Designing a nanobody against a MoaD/ThiS family protein

A surface that mixes greasy side chains with charged and polar ones poses a double problem: a binder must cover the former while offering the latter partners to replace the water they lose. The target here, a MoaD/ThiS family protein from Alphaproteobacteria, presents such a surface across its strands and loops. Every structure and binding effect below is a prediction from modelled interfaces, and none is a measurement.

Target sequence: MPEQAVAPHPNPLPMLERGTGKGNGSPMAHVTLIGNLRQFTGGVTELDIEAANVRQLFVRLGEKHPALAPHLEKGLAVAIDGQIYQDALLQQIGSDSEVHILPQIAGG

Starting nanobody: QVQLQESGGGLVQAGGSLRLSCVASGRLEYNTLMVWFRQAPGKERKFVAAILRESTVYAESVKGRFTISRDNAKNTVHLQMNSLKPEDTAVYYCHSVNSRLREEYWGKGTQVTVSS

Numbering runs sequentially along each chain, with no antibody scheme, and mutations are always in the binder. At the start, its CDR1 and framework rest against target Ile34, CDR2 lies along target Gly82 to Gln86, and CDR3 supplies hydrogen bonds and salt bridges.

What does E29D/A59L do to the starting design? Predicted affinity increases. In CDR2, Ala59 only grazes target Ile105, whereas the longer leucine packs against it, plausibly burying more hydrophobic surface. CDR1 position 29 has no lasting contact as either acid, though its share cannot be separated out. This variant becomes the running best.

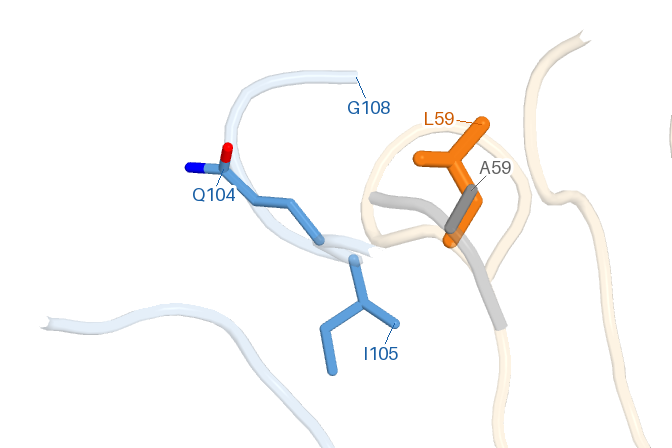
A59L beside target Gln104, Ile105 and Gly108, with the old side chain gray, the new one orange and target residues blue. Here and below, any dashes link polar atoms that lie close in one sampled model; some don't hold up in repeat predictions, and the text doesn't count them.

How does S55G/V97D/S99N compare with it? Computed binding goes down sharply, and no reliable pose emerges. In the running best, binder Ser55 hydrogen-bonds to target Gln83 and the Ile84 backbone, Val97 packs against target Ile34, and Ser99 hydrogen-bonds to target Thr32 and His100. Removing a hydroxyl, putting a charge beside a hydrocarbon and enlarging a small polar residue could each be costly.

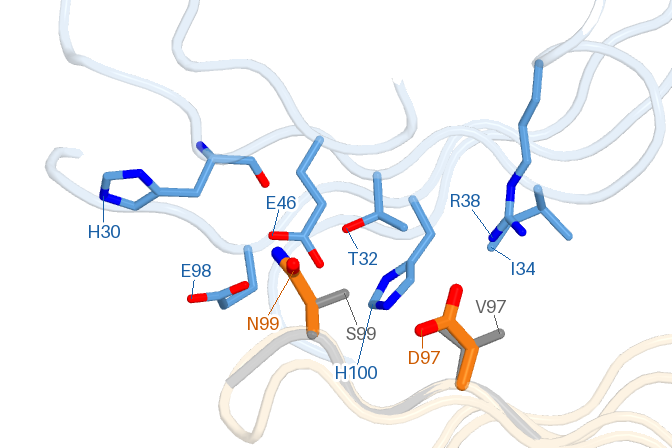
S99N and V97D, laid onto the earlier pose, near target Thr32, Ile34 and His100.

What happens with L59P/V97Q/S99G? The variant is predicted to bind much worse. Binder Pro59 still meets target Ile105, and Gln97 lies against target Thr32 and Ile34, but Gly99 has no hydroxyl to bond with target Thr32 and His100. Binder Val57 also loses its packing on target Ala77, Gln86 and Ile105. A new salt bridge from binder Arg100 to target Glu98 evidently does not make up for these changes.

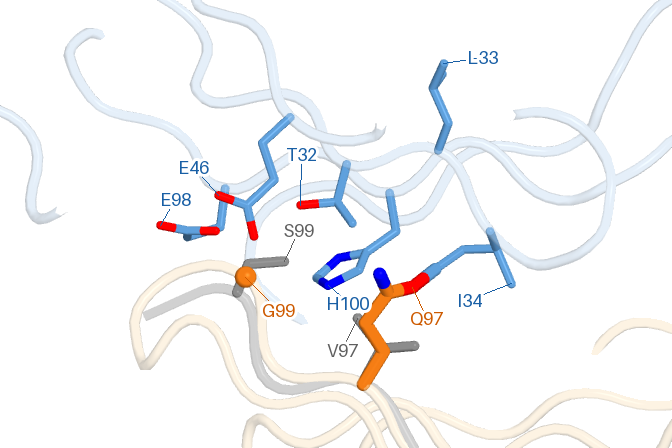
S99G and V97Q near target Thr32, Ile34 and His100, with the old binder laid onto the new pose.

What is the effect of N31T/V57L? Predicted affinity decreases. In CDR2, Leu57 keeps valine's contacts with target Ala77, Ile84, Gln86 and Ile105 and also reaches target Leu102. CDR1 position 31 makes no stable contact before or after. The contacts do not explain the decline.

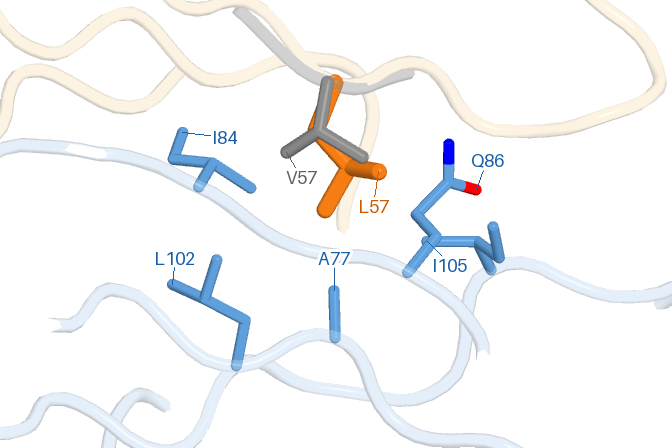
V57L among target Ala77, Ile84, Gln86, Leu102 and Ile105.

And N31T/L52T? This pair is predicted to be strongly deleterious. In CDR2, Thr52 touches target Gly82 and Ile84 just as leucine does, and binder Thr31 again finds no partner. Binder Val97 gains target His100, while Val57 slips off target Ala77. These modest shifts do not readily account for so large a drop.

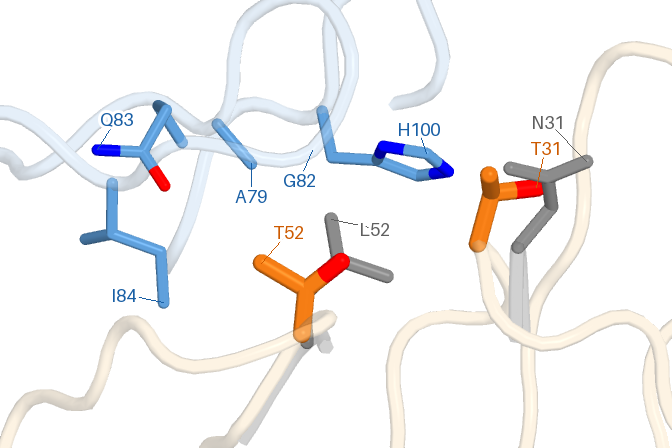
L52T and N31T near target Gly82, Ile84 and His100.

Where does L52T/V57L land? It is predicted to be about neutral. Binder Thr52 retains target Gly82 and Ile84, and Leu57 again extends to target Leu102. In CDR3, Val97 adds packing on target Thr32 and His100, and the Ser99 backbone bonds to target Glu98, while framework Phe37 leaves target Pro103. Gains and losses may cancel, and the running best is still E29D/A59L.

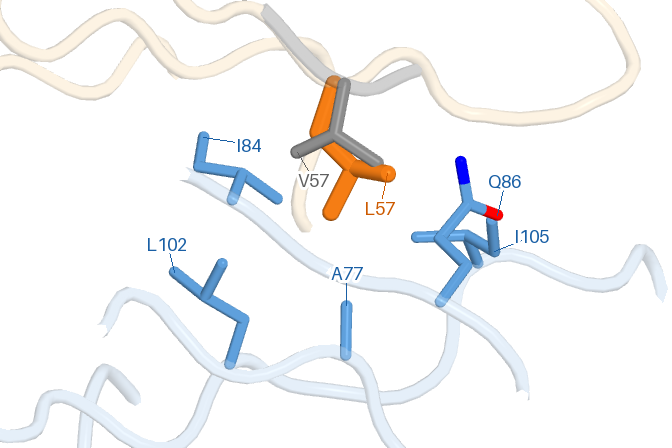
V57L with target Ala77, Ile84, Gln86, Leu102 and Ile105.

What comes of combining them as N31T/L52T/V57L? The variant is predicted to bind more tightly and becomes the running best. Binder Thr31 now packs against target Gly82 and hydrogen-bonds to target Glu98. Binder Thr52 holds its contacts, Leu57 reaches target Leu102, and Val97 adds packing on target Thr32 and His100 plus a backbone hydrogen bond to the latter. The binder gives up Phe37 on target Pro103 and the salt bridge from Arg102 to target Glu46.

None of the three pairs is predicted to help, so these mutations appear to depend on one another. Perhaps the smaller residue at 52 and the longer one at 57 together seat the nanobody so that Thr31 can reach the target.

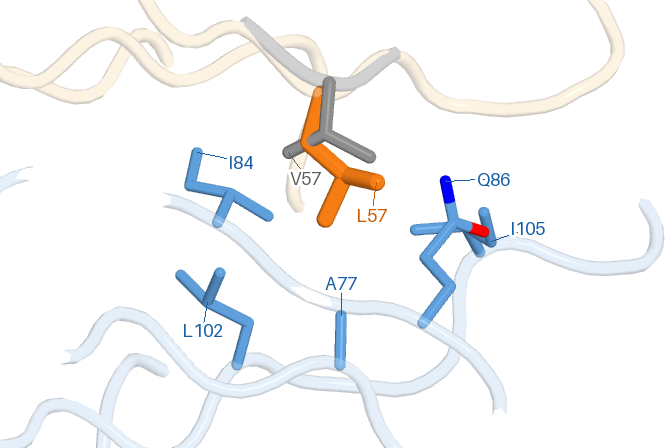
V57L near target Ile84, Leu102 and Ile105, with the old binder laid onto the new pose.

How does this design respond to L33A/R100T? Predicted affinity decreases greatly, with no dependable pose. In CDR1, Leu33 had packed against target Ile34 and His100. In CDR3, Arg100 had formed salt bridges with target Asp81 and Glu98 and a hydrogen bond to the Asp96 backbone. Alanine offers less hydrophobic bulk and threonine has neither the reach nor the charge, so either could be responsible.

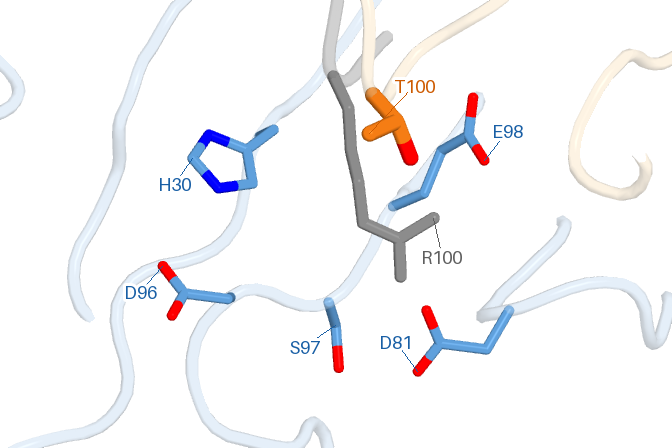
R100T, laid onto the earlier pose, near target His30, Asp81, Asp96 and Glu98.

What about Y30I/L59V? Computed binding goes up, and both mutations join the running best. Binder Val59 packs against target Ile105 as leucine does, so a compact branched side chain seems sufficient there. CDR1 position 30 has no persistent contact as tyrosine or isoleucine, but neighbouring Thr31 gains packing on target Asp81. A subtle repositioning of the loop is possible, though neither mutation is tested alone.

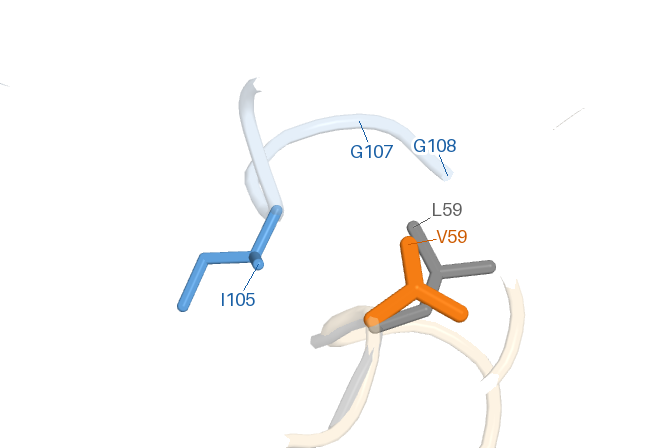
L59V beside target Ile105, Gly107 and Gly108.

What follows from L33Y/N98S? The variant is predicted to bind far more weakly, and its pose is uncertain. Binder Leu33 had been nestled against target Ile34, His100 and Leu102, while Asn98 in CDR3 only brushed target Glu98 and His100. Tyrosine may be too bulky for leucine's place. Together with the alanine variant, this suggests a size preference, although both carry a second mutation.

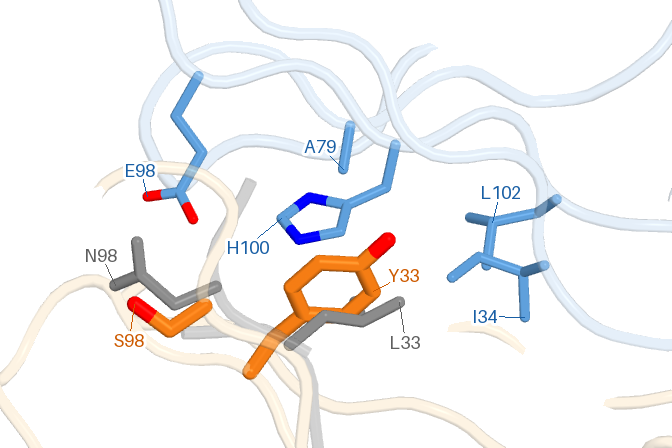
L33Y and N98S, laid onto the earlier pose, near target Ile34, Glu98, His100 and Leu102.

How does M34I/T52I/L57V fare? Computed binding goes down. Binder position 34 stays out of contact, and Ile52 meets target Gly82 and Ile84 as threonine does. Binder Val57, however, keeps only target Ile84 and Gln86, losing Ala77, Leu102 and Ile105. Binder Thr31 also lets go of target Asp81, Gly82 and Glu98, although Arg102 regains its salt bridge to target Glu46. This fits the idea that positions 31, 52 and 57 work together.

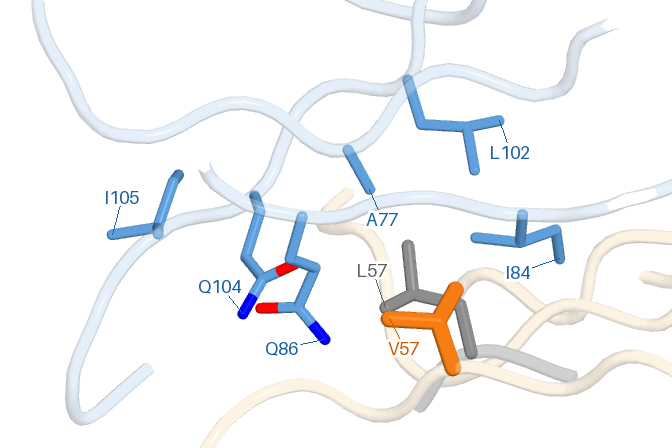
L57V among target Ala77, Ile84, Gln86, Leu102 and Ile105.

What does T31L/L57Y/N98R bring? It is predicted to be highly deleterious, and the complex cannot be placed with confidence. At binder position 31, leucine lacks the hydroxyl that can bond to target Glu98. At 57, tyrosine may crowd the space that leucine filled between target Ala77, Ile84, Leu102 and Ile105. Arginine also adds bulk at the lightly engaged position 98, and the three effects cannot be disentangled.

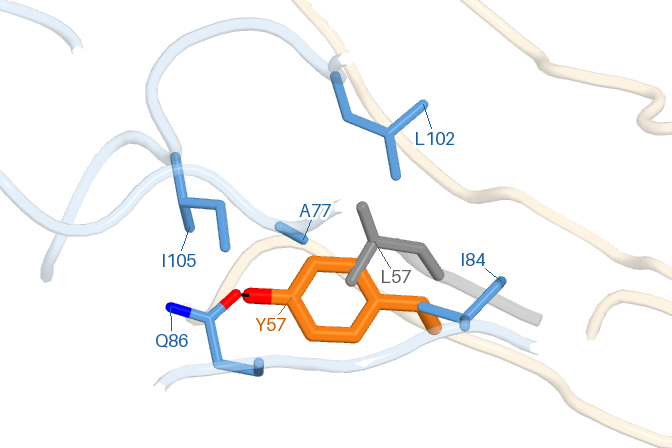
L57Y with target Ala77, Ile84, Gln86, Leu102 and Ile105.

How does T31N/V59A/N98H turn out? Predicted affinity decreases steeply. Binder Asn31 loses threonine's packing on target Asp81 and Gly82 and its hydrogen bond to Glu98, while Ala59 merely skims target Ile105 and Gly108. Binder His98 does form a hydrogen bond to target Glu98, and Glu60 gains packing on target Ile105 and Ala106, but these apparently fail to compensate.

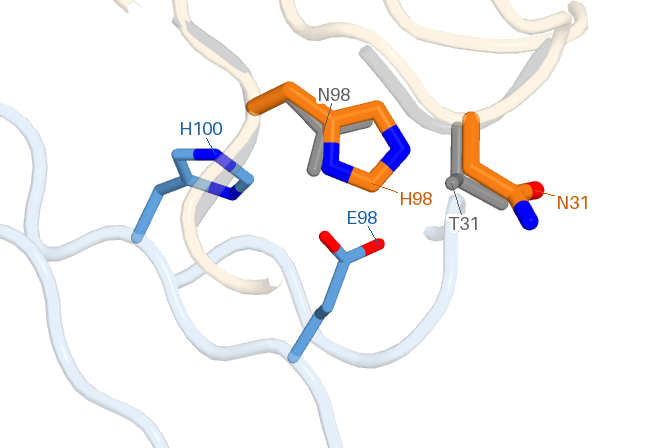
T31N and N98H near target Glu98 and His100, with the old binder laid onto the new pose.

What is the result of L57V/R102G? The variant is predicted to bind much more weakly. Binder Val57 falls short of target Ala77 and Leu102. In CDR3, glycine removes Arg102's packing on target Glu46 and its salt bridge to target Asp48. Elsewhere, binder Leu33 loses target Leu102, and binder Thr31 and Arg53 lose their contacts with target Asp81. Both hydrophobic and charged contacts suffer, so the cost may be shared.

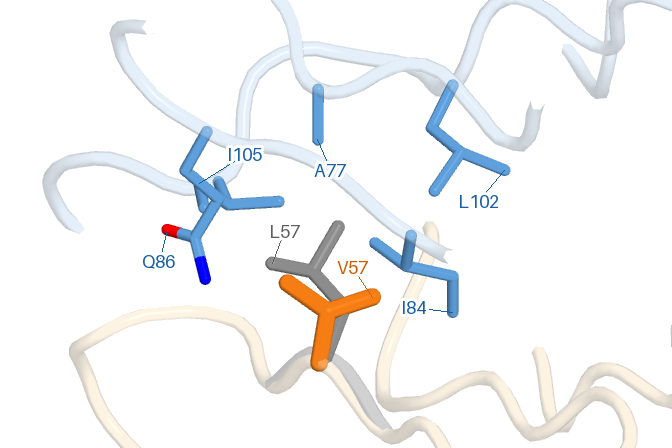
L57V near target Ala77, Ile84 and Leu102, with the old binder laid onto the new pose.

What happens with T31Y/R100Y? Computed binding goes down a long way. Binder Tyr31 trades target Asp81, Gly82 and Glu98 for target Pro8, His9 and Pro10. Binder Tyr100 keeps target His30 and reaches Asn11 and Met15, but cannot make arginine's salt bridges to target Asp81, Asp96 and Glu98. Contacts with the target's N-terminal stretch seem a poor substitute for engaging this acidic cluster.

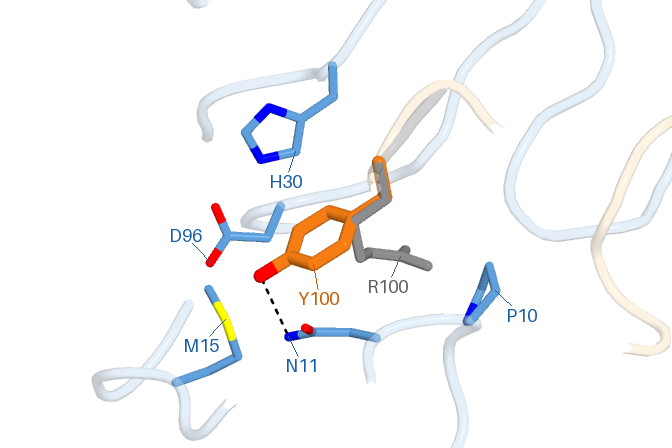
R100Y near target Asn11, Met15, His30 and Asp96, with the old binder laid onto the new pose.

And what of Y58W/N98T? The variant is predicted to bind far worse. Binder position 58, in CDR2, only brushes target Ile105 with either ring, and position 98 stays marginal beside target Glu98. The changes show up nearby: binder Thr31 loses its hydrogen bond to target Glu98, Ser99 its packing there, and Leu57 its contact with target Ala77, while Arg100 gains contacts with Glu98. The mutated residues may help shape their loops, but their own contacts do not explain the drop.

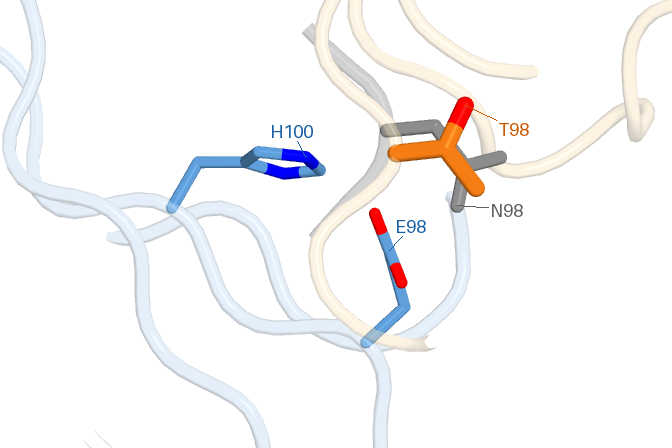
N98T beside target Glu98 and His100.

The best design overall is the one reached with Y30I/L59V. It differs from the start by E29D/Y30I/N31T/L52T/V57L/A59V and is predicted to bind far better, with a confidently modelled interface.

Final nanobody: QVQLQESGGGLVQAGGSLRLSCVASGRLDITTLMVWFRQAPGKERKFVAAITRESTLYVESVKGRFTISRDNAKNTVHLQMNSLKPEDTAVYYCHSVNSRLREEYWGKGTQVTVSS

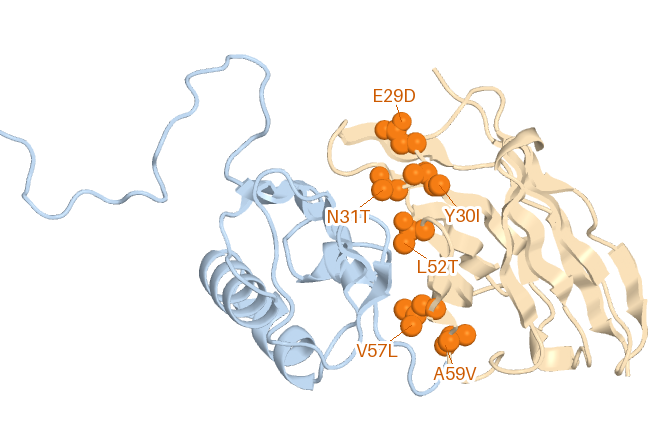
The final complex, with the target pale blue, the binder pale orange and side chains that differ from the start as orange spheres.

On this target, the predictions favor medium-sized aliphatic side chains over the hydrophobic patches: binder Leu33 and Val97 around target Ile34 and His100, Leu57 reaching target Ile84, Leu102 and Ile105, and Val59 against target Ile105. They favor Thr31, Thr52 and Leu57 as a set, with Thr31 bonding to target Glu98.

The favored polar contacts use small hydroxyls and long charged side chains. Binder Ser55 bonds to target Gln83, and Ser99 to target Thr32 and His100. Binder Arg100 faces target Asp81, Asp96 and Glu98, Arg102 faces target Asp48, and Glu104, never varied, pairs with target Arg38.

The predictions argue against tyrosine at binder positions 31, 33, 57 and 100, alanine at 33 and 59, polar replacements for Val97, and removing those serines or arginines. Every variant that replaces binder Asn98 also fares worse, despite its slight contact. Because all these mutations come in groups, the preferences are best read as belonging to combinations of residues.